Design review: a minibinder against a Burkholderiales HIT domain protein

The target was a HIT (histidine triad) domain-containing protein from Burkholderiales. The site lay mainly along a helix near its C-terminus and took in part of another helix, a strand and a loop.

Target sequence: MIKSPNCPLCETDGGELVWMGDRARLILVEHDRFPGFCRIVWNDHVAELSDLDEGDQAWLMRLVARVERVVREVMTPDKVNLAAFGNMVPHLHWHIIPRYRWDTHFPEAIWAAPQRAADAVRVRELASRLPALRTALALVEAGDA

Starting binder, 93 residues: MVKEFLYDVLEEHMESEEELEELEEVLEEFLEELEEELEEEGRPSADEEYDVESPRDQREVFRLFIRFLLKNHPEFLNGYSDAVFQVVQRQRQ

Predicted complex (target, then binder):
Amino acid sequence: MIKSPNCPLCETDGGELVWMGDRARLILVEHDRFPGFCRIVWNDHVAELSDLDEGDQAWLMRLVARVERVVREVMTPDKVNLAAFGNMVPHLHWHIIPRYRWDTHFPEAIWAAPQRAADAVRVRELASRLPALRTALALVEAGDA
Amino acid sequence: MVKEFLYDVLEEHMESEEELEELEEVLEEFLEELEEELEEEGRPSADEEYDVESPRDQREVFRLFIRFLLKNHPEFLNGYSDAVFQVVQRQRQ
């Protein structure tokens, strides 16, 4: 395992651990306004996708797509946002975020300024799906591809 | 085999005879829908398609069951999903 001191993704799981594989792990992110926000975190401290060999790049992106499919099935979003930033935490991880036309930020990224007030009723309904999402995510296969 | 597998997994999380009767009805409905889907796709019956002793096939059966609950039985979704989650997490120990 490659670790870096003071990296929160080396020192912790990075959120609610749903699934731990040999190369990566799947995290549910607790978020008041974006239920179903997930992360796939590479286990070793690696900064960029292209730091991985091509087999691991392909495997990781297939895992991202499989998780996205589960998020689509359970959370029924208008769009899914996929992003790997790393400016704050330079440890390779993918955000997978279900988005709705009514959410606080649509069509902007969730890190931008909010566009509207939260719809608490709709957010609570989505949050009520989280046990199903957690279970469906735990069932994702991490086999080689 | 698939029906009995799911029943055995979920039975320990039921607290009453009424809940067990509901589970039986839900599982019958699930299997009927699954068998229809498999037939439409030209695939073998559920008991031939899925080996309930295979962890990989168990996970696929669970996934299909969660999808079915989301579509048809949102009132049972969270309770049955939590039961499945506990089983899956024990398997990963």

All structures and outcomes here were computed rather than measured, so every binding effect is a prediction.

In the starting model, binder helix 3 ran from target E73 and V74 across to L139 and E141. Binder helix 4 followed the target from S128 to L139 and reached its W19. Each candidate was made from, and compared with, the reference, meaning the best design so far. All edits were to the binder, and target residues are identified as such.

1. The predicted binding verdict on R59→Q/S81→I was much worse. R59, in helix 3, had rested on target L139 and formed a salt bridge with target E141, while S81, in helix 4, had lain against target A132. The candidate could not be placed reliably on the target. Either the lost charge or the bulk of isoleucine could have been responsible, and the starting design remained the reference.

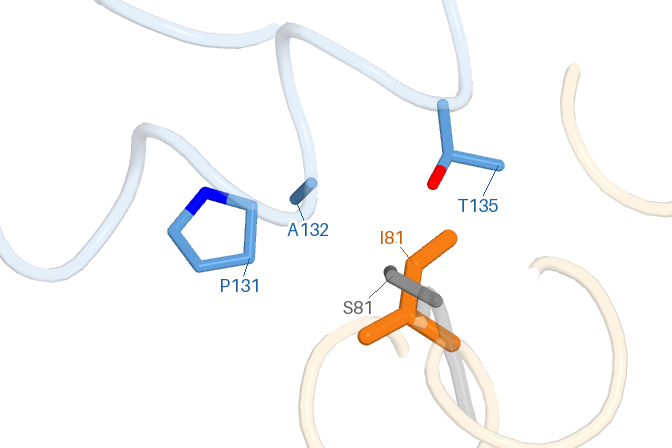
Binder S81→I beside target P131, A132 and T135, with the old side chain gray, the new one orange and target residues blue. In every panel, a dashed line is a polar contact in that particular model; the description keeps to bonds found in a majority of the models.

2. With L70→M, the binder's modelled hold on the target tightened. Both side chains met target V74 from helix 3, and elsewhere binder R63 gained packing against target L139. Methionine is nonpolar like leucine but unbranched and more flexible, which may have let the helix settle more comfortably. The edit was carried forward.

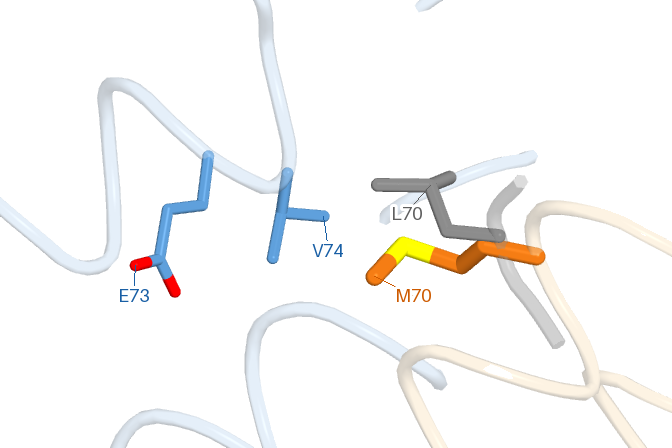
Binder L70→M with target E73 and V74.

3. Once the binder acquired R63→I/D82→E, the complex was predicted to be less stable. In the reference, R63 had packed against target L139, hydrogen-bonded to its backbone and paired with target E141. Isoleucine only grazed target E73 and L139. In helix 4, E82 preserved the salt bridge from D82 to target R134, but N78 lost its hydrogen bond to the backbone of target S128. Either edit could have contributed, and both were dropped.

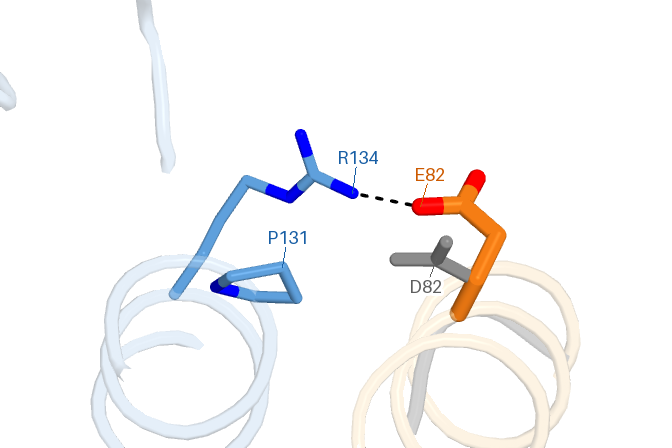
Binder D82→E with target P131 and R134.

4. Against the reference, F62→W/R92→I sharply lowered predicted affinity. F62, in helix 3, had leaned on target L139. R92, in helix 4, had lain against target W19 and hydrogen-bonded to the backbone of target A138. No dependable binding geometry emerged. Tryptophan may have been too large, and an isoleucine side chain cannot donate a hydrogen bond. Neither edit was kept.

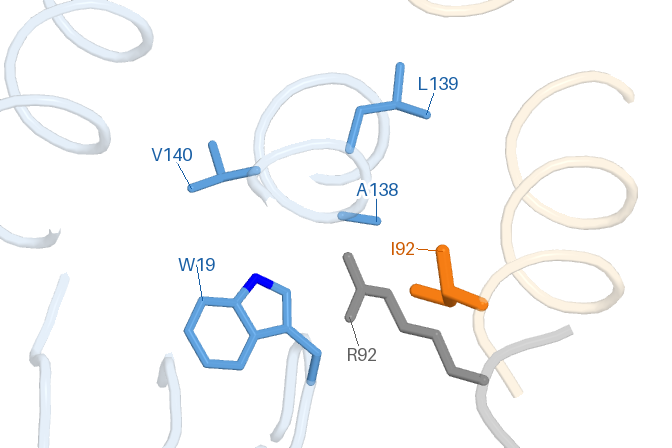
Binder R92→I with target W19, A138, L139 and V140.

5. After L10→F/S81→I, the complex was expected to form far less readily. L10, in helix 1, had made no consistent target contact, whereas the backbone of S81 had hydrogen-bonded to target T135. The binder's placement became uncertain, as in candidate 1, which shared I81. That recurrence suggested crowding by a branched side chain where the helices came close, although F10 might also have disturbed the binder's fold. The reference stood.

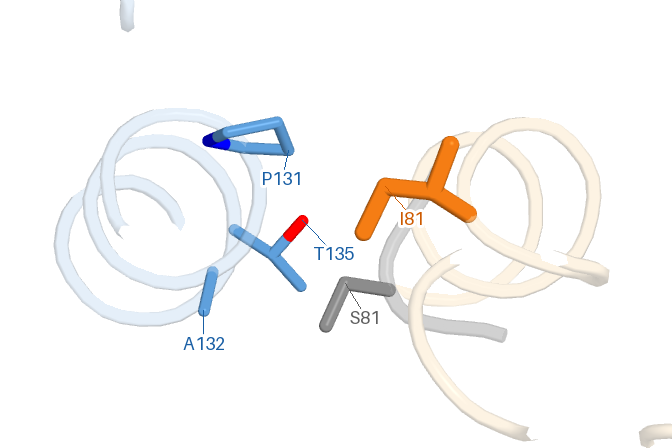
Binder S81→I with target P131, A132 and T135.

6. When I66→L/S81→A was made, predicted recognition of the target improved. In helix 3, L66 kept isoleucine's contact with target T135 and also reached target A136. A81 retained the hydrogen bond to target T135, which used the binder's backbone and so needed no serine hydroxyl. Binder R63 ceased to pack against target L139. A better nonpolar fit was plausible, though neither edit could be credited alone. Both entered the reference.

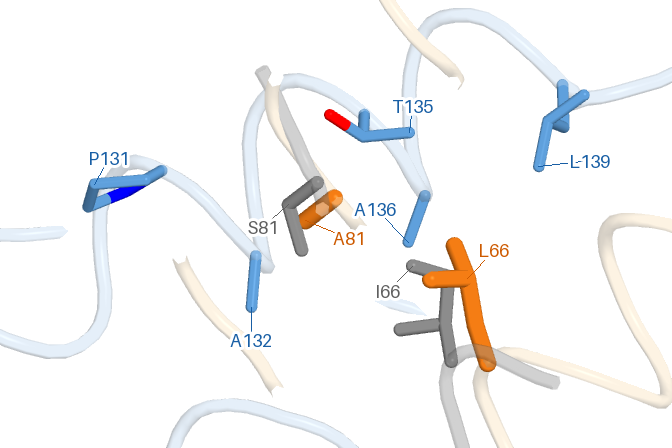
Binder I66→L/S81→A with target P131, A132, T135, A136 and L139.

7. For L66→K/R67→P, the computed verdict was much weaker binding. L66 had covered target T135 and A136, and its neighbour R67 had only brushed target E73. The candidate yielded no trustworthy complex. Lysine probably put a charge into a largely nonpolar contact, while proline, which lacks a backbone amide hydrogen, could have distorted helix 3. The pair was discarded.

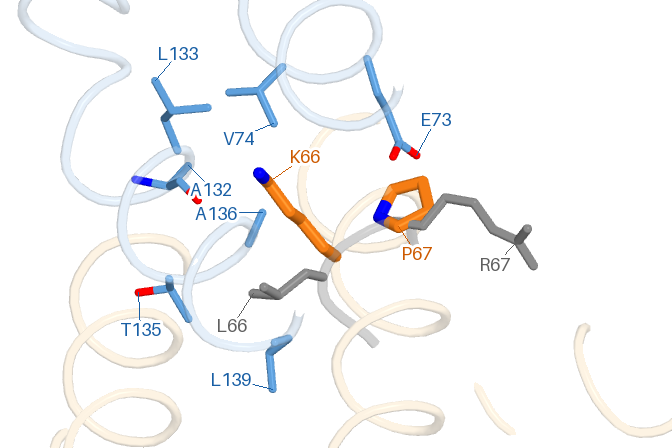
Binder L66→K/R67→P laid onto the earlier design's pose, near target E73, V74, T135 and A136.

8. With E37→R/R63→M, the predicted grip on the target grew firmer. Position 37, in helix 2, had no lasting target contact before or after. R63 had by now only skimmed target L139, whereas methionine packed against both A136 and L139 of the target. Covering this nonpolar patch was the more visible explanation, but an effect of the distant charge reversal could not be excluded. Both edits were retained.

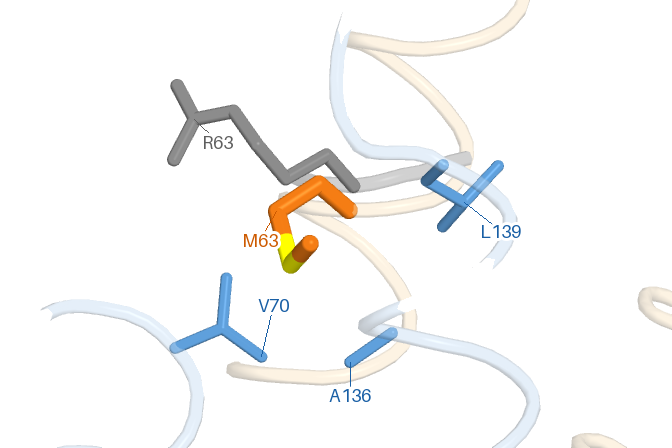
Binder R63→M with target V70, A136 and L139.

9. Given R67→E/D82→E, the modelled complex became less stable. In this reference R67 formed a salt bridge with target E73, and glutamate replaced that attraction with neighbouring negative charges. E82 still paired with target R134, and binder Q89 gained a hydrogen bond to the backbone of target V18. Repulsion seemed the likely cost, although E82 had also been part of the setback in candidate 3. Neither edit went forward.

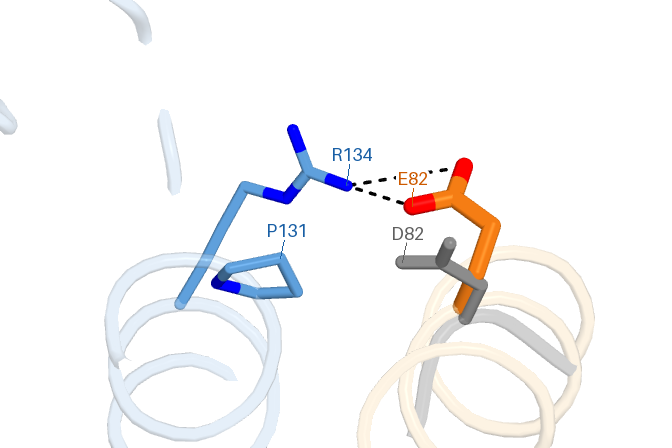
Binder D82→E beside target P131 and R134.

10. Relative to the reference, D82→Y/R92→H greatly reduced computed affinity. Tyrosine gave up the salt bridge to target R134 and made only glancing contact with target T135. Histidine, like arginine, lay against target W19 and hydrogen-bonded to the backbone of target A138. The contacts therefore pointed to the missing acid at position 82, without proving histidine harmless. The reference was unchanged.

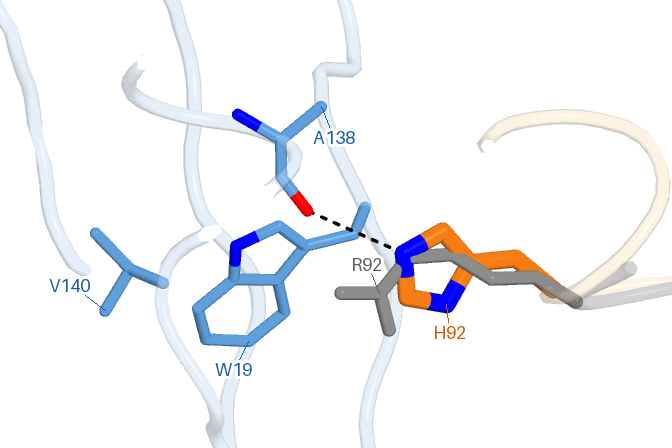
Binder R92→H with target W19, A138 and V140.

11. After the binder underwent R56→N/F62→V, its complex was predicted to form much less readily. Position 56, in helix 3, scarcely reached target E141 either way. V62 still met target L139, but binder M63 lost its packing there, and N78 lost its bond to target S128. Binder L66 gained contact with target A132, while Q89 and R92 gained hydrogen bonds to the target backbone at V18 and V140, respectively. Removing the aromatic ring may have shifted the binder into a poorer fit. Both edits were set aside.

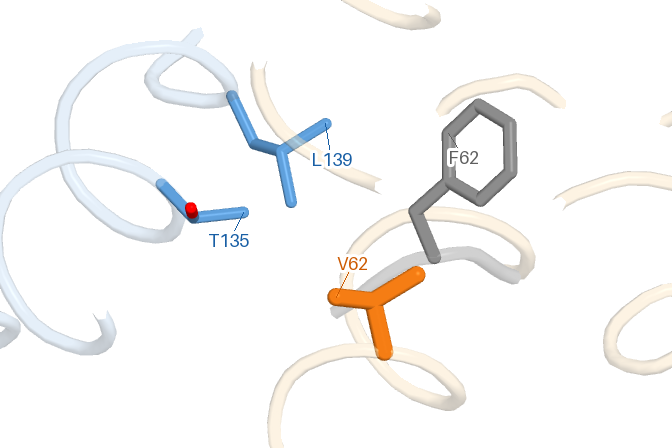
Binder F62→V with target T135 and L139.

12. With A81→Q/V84→R in place, modelled recognition deteriorated severely. Both helix 4 positions had engaged target T135, A81 through its backbone and V84 through packing. The calculation gave no reliable bound arrangement. Long polar side chains probably lacked room between the closely set helices, consistent with the candidates carrying I81. The reference kept alanine and valine.

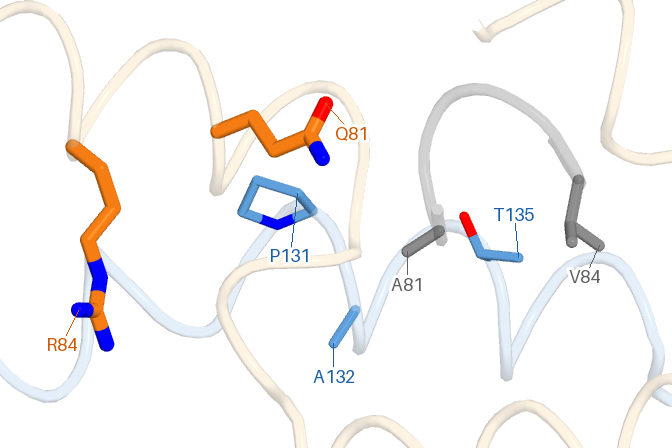
Binder A81→Q/V84→R laid onto the earlier design's pose, with target P131, A132 and T135.

13. The predicted verdict on L66→F was weaker binding. Leucine had contacted target T135 and A136. Phenylalanine kept the latter, left the former and reached target V74 and A132. Touching more of the target thus brought no benefit, perhaps because the rigid ring fitted the space less well than an aliphatic side chain. Leucine stayed.

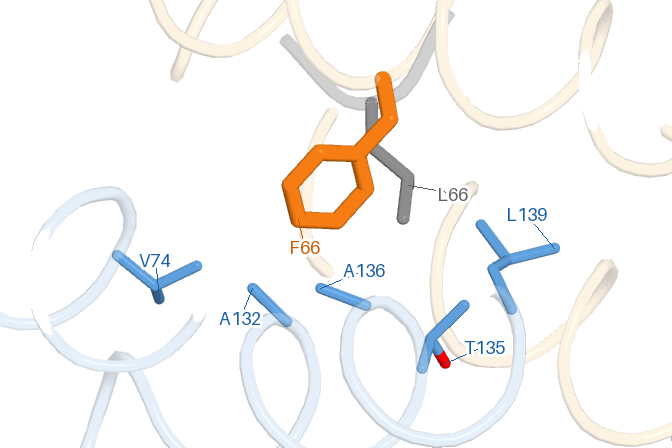
Binder L66→F with target V74, A132, T135, A136 and L139.

14. With M70→D/L77→F, the binder's computed hold loosened greatly. M70 had rested on target V74, and L77, in helix 4, on target A132. The candidate's position was too uncertain for new contacts to be read. Burying aspartate against valine would carry a desolvation cost, and phenylalanine might have crowded the neighbouring contact. Neither edit was adopted.

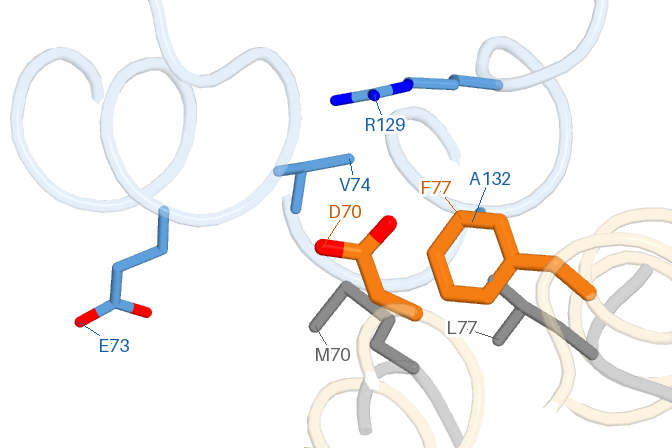
Binder M70→D/L77→F with target E73, V74, R129 and A132.

15. Once the binder carried R59→N/D82→Y, the complex was expected to be far less stable. N59 still touched target L139 but lacked arginine's salt bridge to target E141. Y82 again exchanged the pairing with target R134 for a faint touch on target T135. Together with candidate 10, this suggested that complementary charges mattered beside the nonpolar patch, though their separate contributions were unresolved. The reference stood.

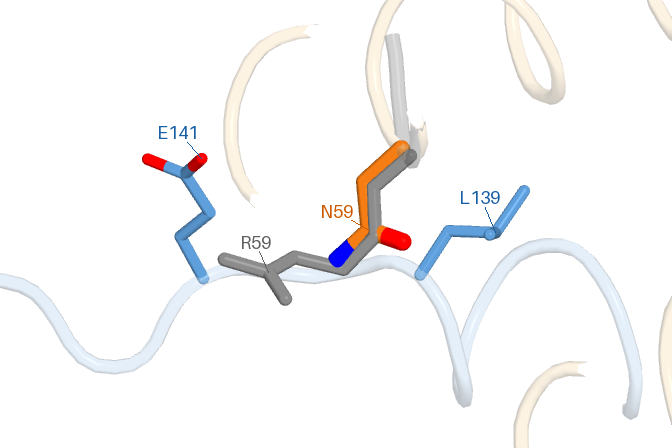
Binder R59→N with target L139 and E141.

16. With the reference as baseline, R59→K/M63→A lowered predicted affinity. Lysine preserved both the packing against target L139 and the salt bridge to target E141. Alanine, however, hardly reached target L139 and lost methionine's contact with target A136. Binder L66 also came off target T135, and R92 lost its bond to target A138. An underfilled space at position 63 was a reasonable inference. Both edits were dropped.

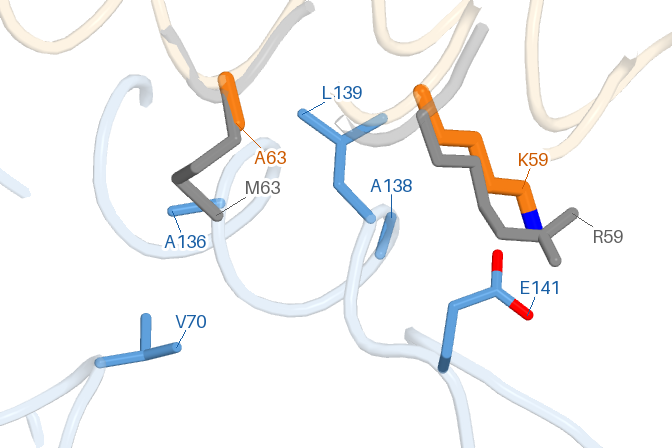
Binder R59→K/M63→A with target V70, A136, A138, L139 and E141.

17. Following M70→N/R92→K, the complex was predicted to form less readily. Asparagine made no persistent contact where methionine had met target V74. Lysine reproduced arginine's contacts with target W19 and the backbone of target A138. As in candidate 14, a short polar residue at position 70 seemed a poor partner for valine, although neither candidate isolated it. The edits were not kept.

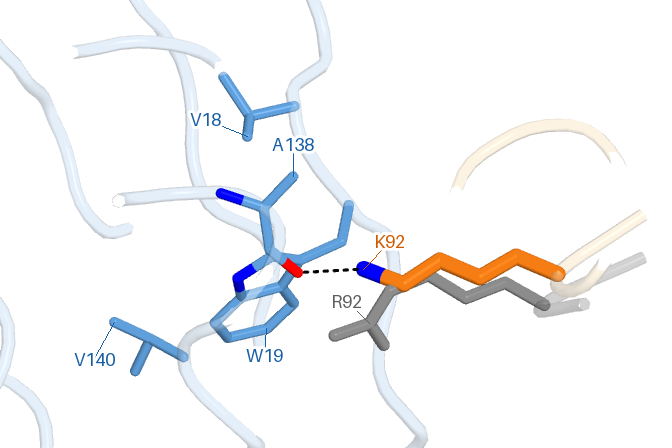
Binder R92→K with target V18, W19, A138 and V140.

18. When K3→E/M14→Q was introduced, computed recognition of the target improved. Position 3, in helix 1, and position 14, in a loop, had no regular contact with the target before or after. At the interface, binder L66 lost its packing against target T135. The contacts did not explain the gain. Both edits were carried forward.

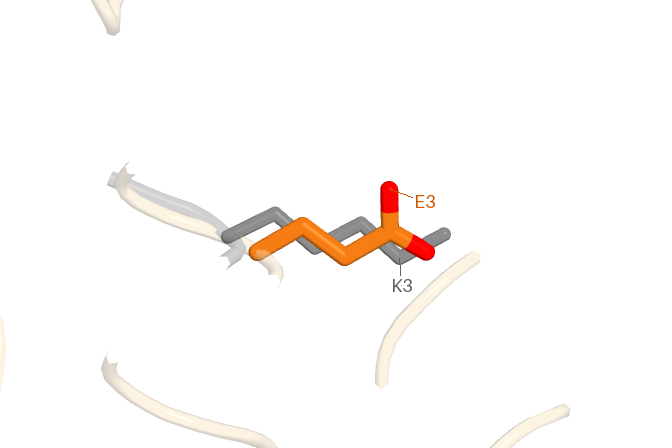
Binder K3→E, with no target residue close enough to be drawn.

Candidate 18 was the best design overall, carrying K3→E/M14→Q/E37→R/R63→M/I66→L/L70→M/S81→A. It was predicted to bind far better than the starting design, and its interface was modelled with confidence.

Final binder: MVEEFLYDVLEEHQESEEELEELEEVLEEFLEELEERLEEEGRPSADEEYDVESPRDQREVFMLFLRFLMKNHPEFLNGYADAVFQVVQRQRQ

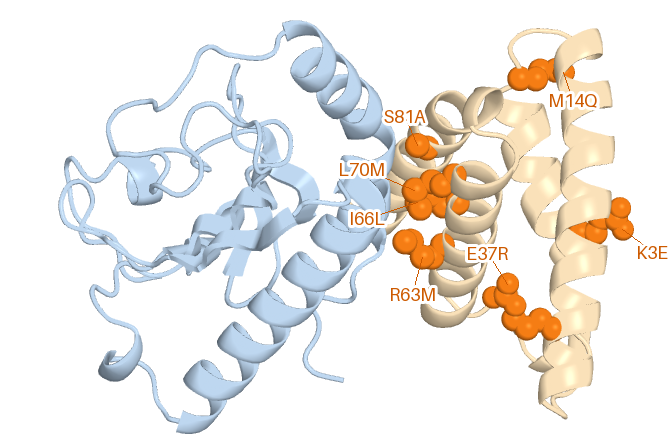
The whole final complex, with the target pale blue, the binder pale orange and side chains that differ from the start as orange spheres.

For this target, the predictions favored a nonpolar face on binder helix 3, with F62 on target L139, M63 on target A136 and L139, L66 on target A136, and M70 on target V74. Single edits supported methionine over leucine at position 70 and leucine over phenylalanine at position 66. The other preferences rested on paired edits or contacts alone. On helix 4, the favored design had a small A81 against target P131 and T135, flanked by L77 on target A132, V84 on target T135 and the unedited F85 on target R134 and A138.

Around that core, the predictions favored complementary charges: binder R59 opposite target E141, R67 opposite target E73, and D82 opposite target R134. Binder N78 and R92 hydrogen-bonded to the target backbone at S128 and A138, respectively, and R92 also lay against target W19. Lysine at 59, glutamate at 82, and lysine or histidine at 92 preserved local contacts but appeared only in candidates that fared worse.

The predictions argued against bulky residues at binder positions 81 and 84, smaller ones at 62 and 63, charged or short polar ones at 66 and 70, proline within helix 3, an acid facing target E73, and loss of the charges facing target R134 and E141.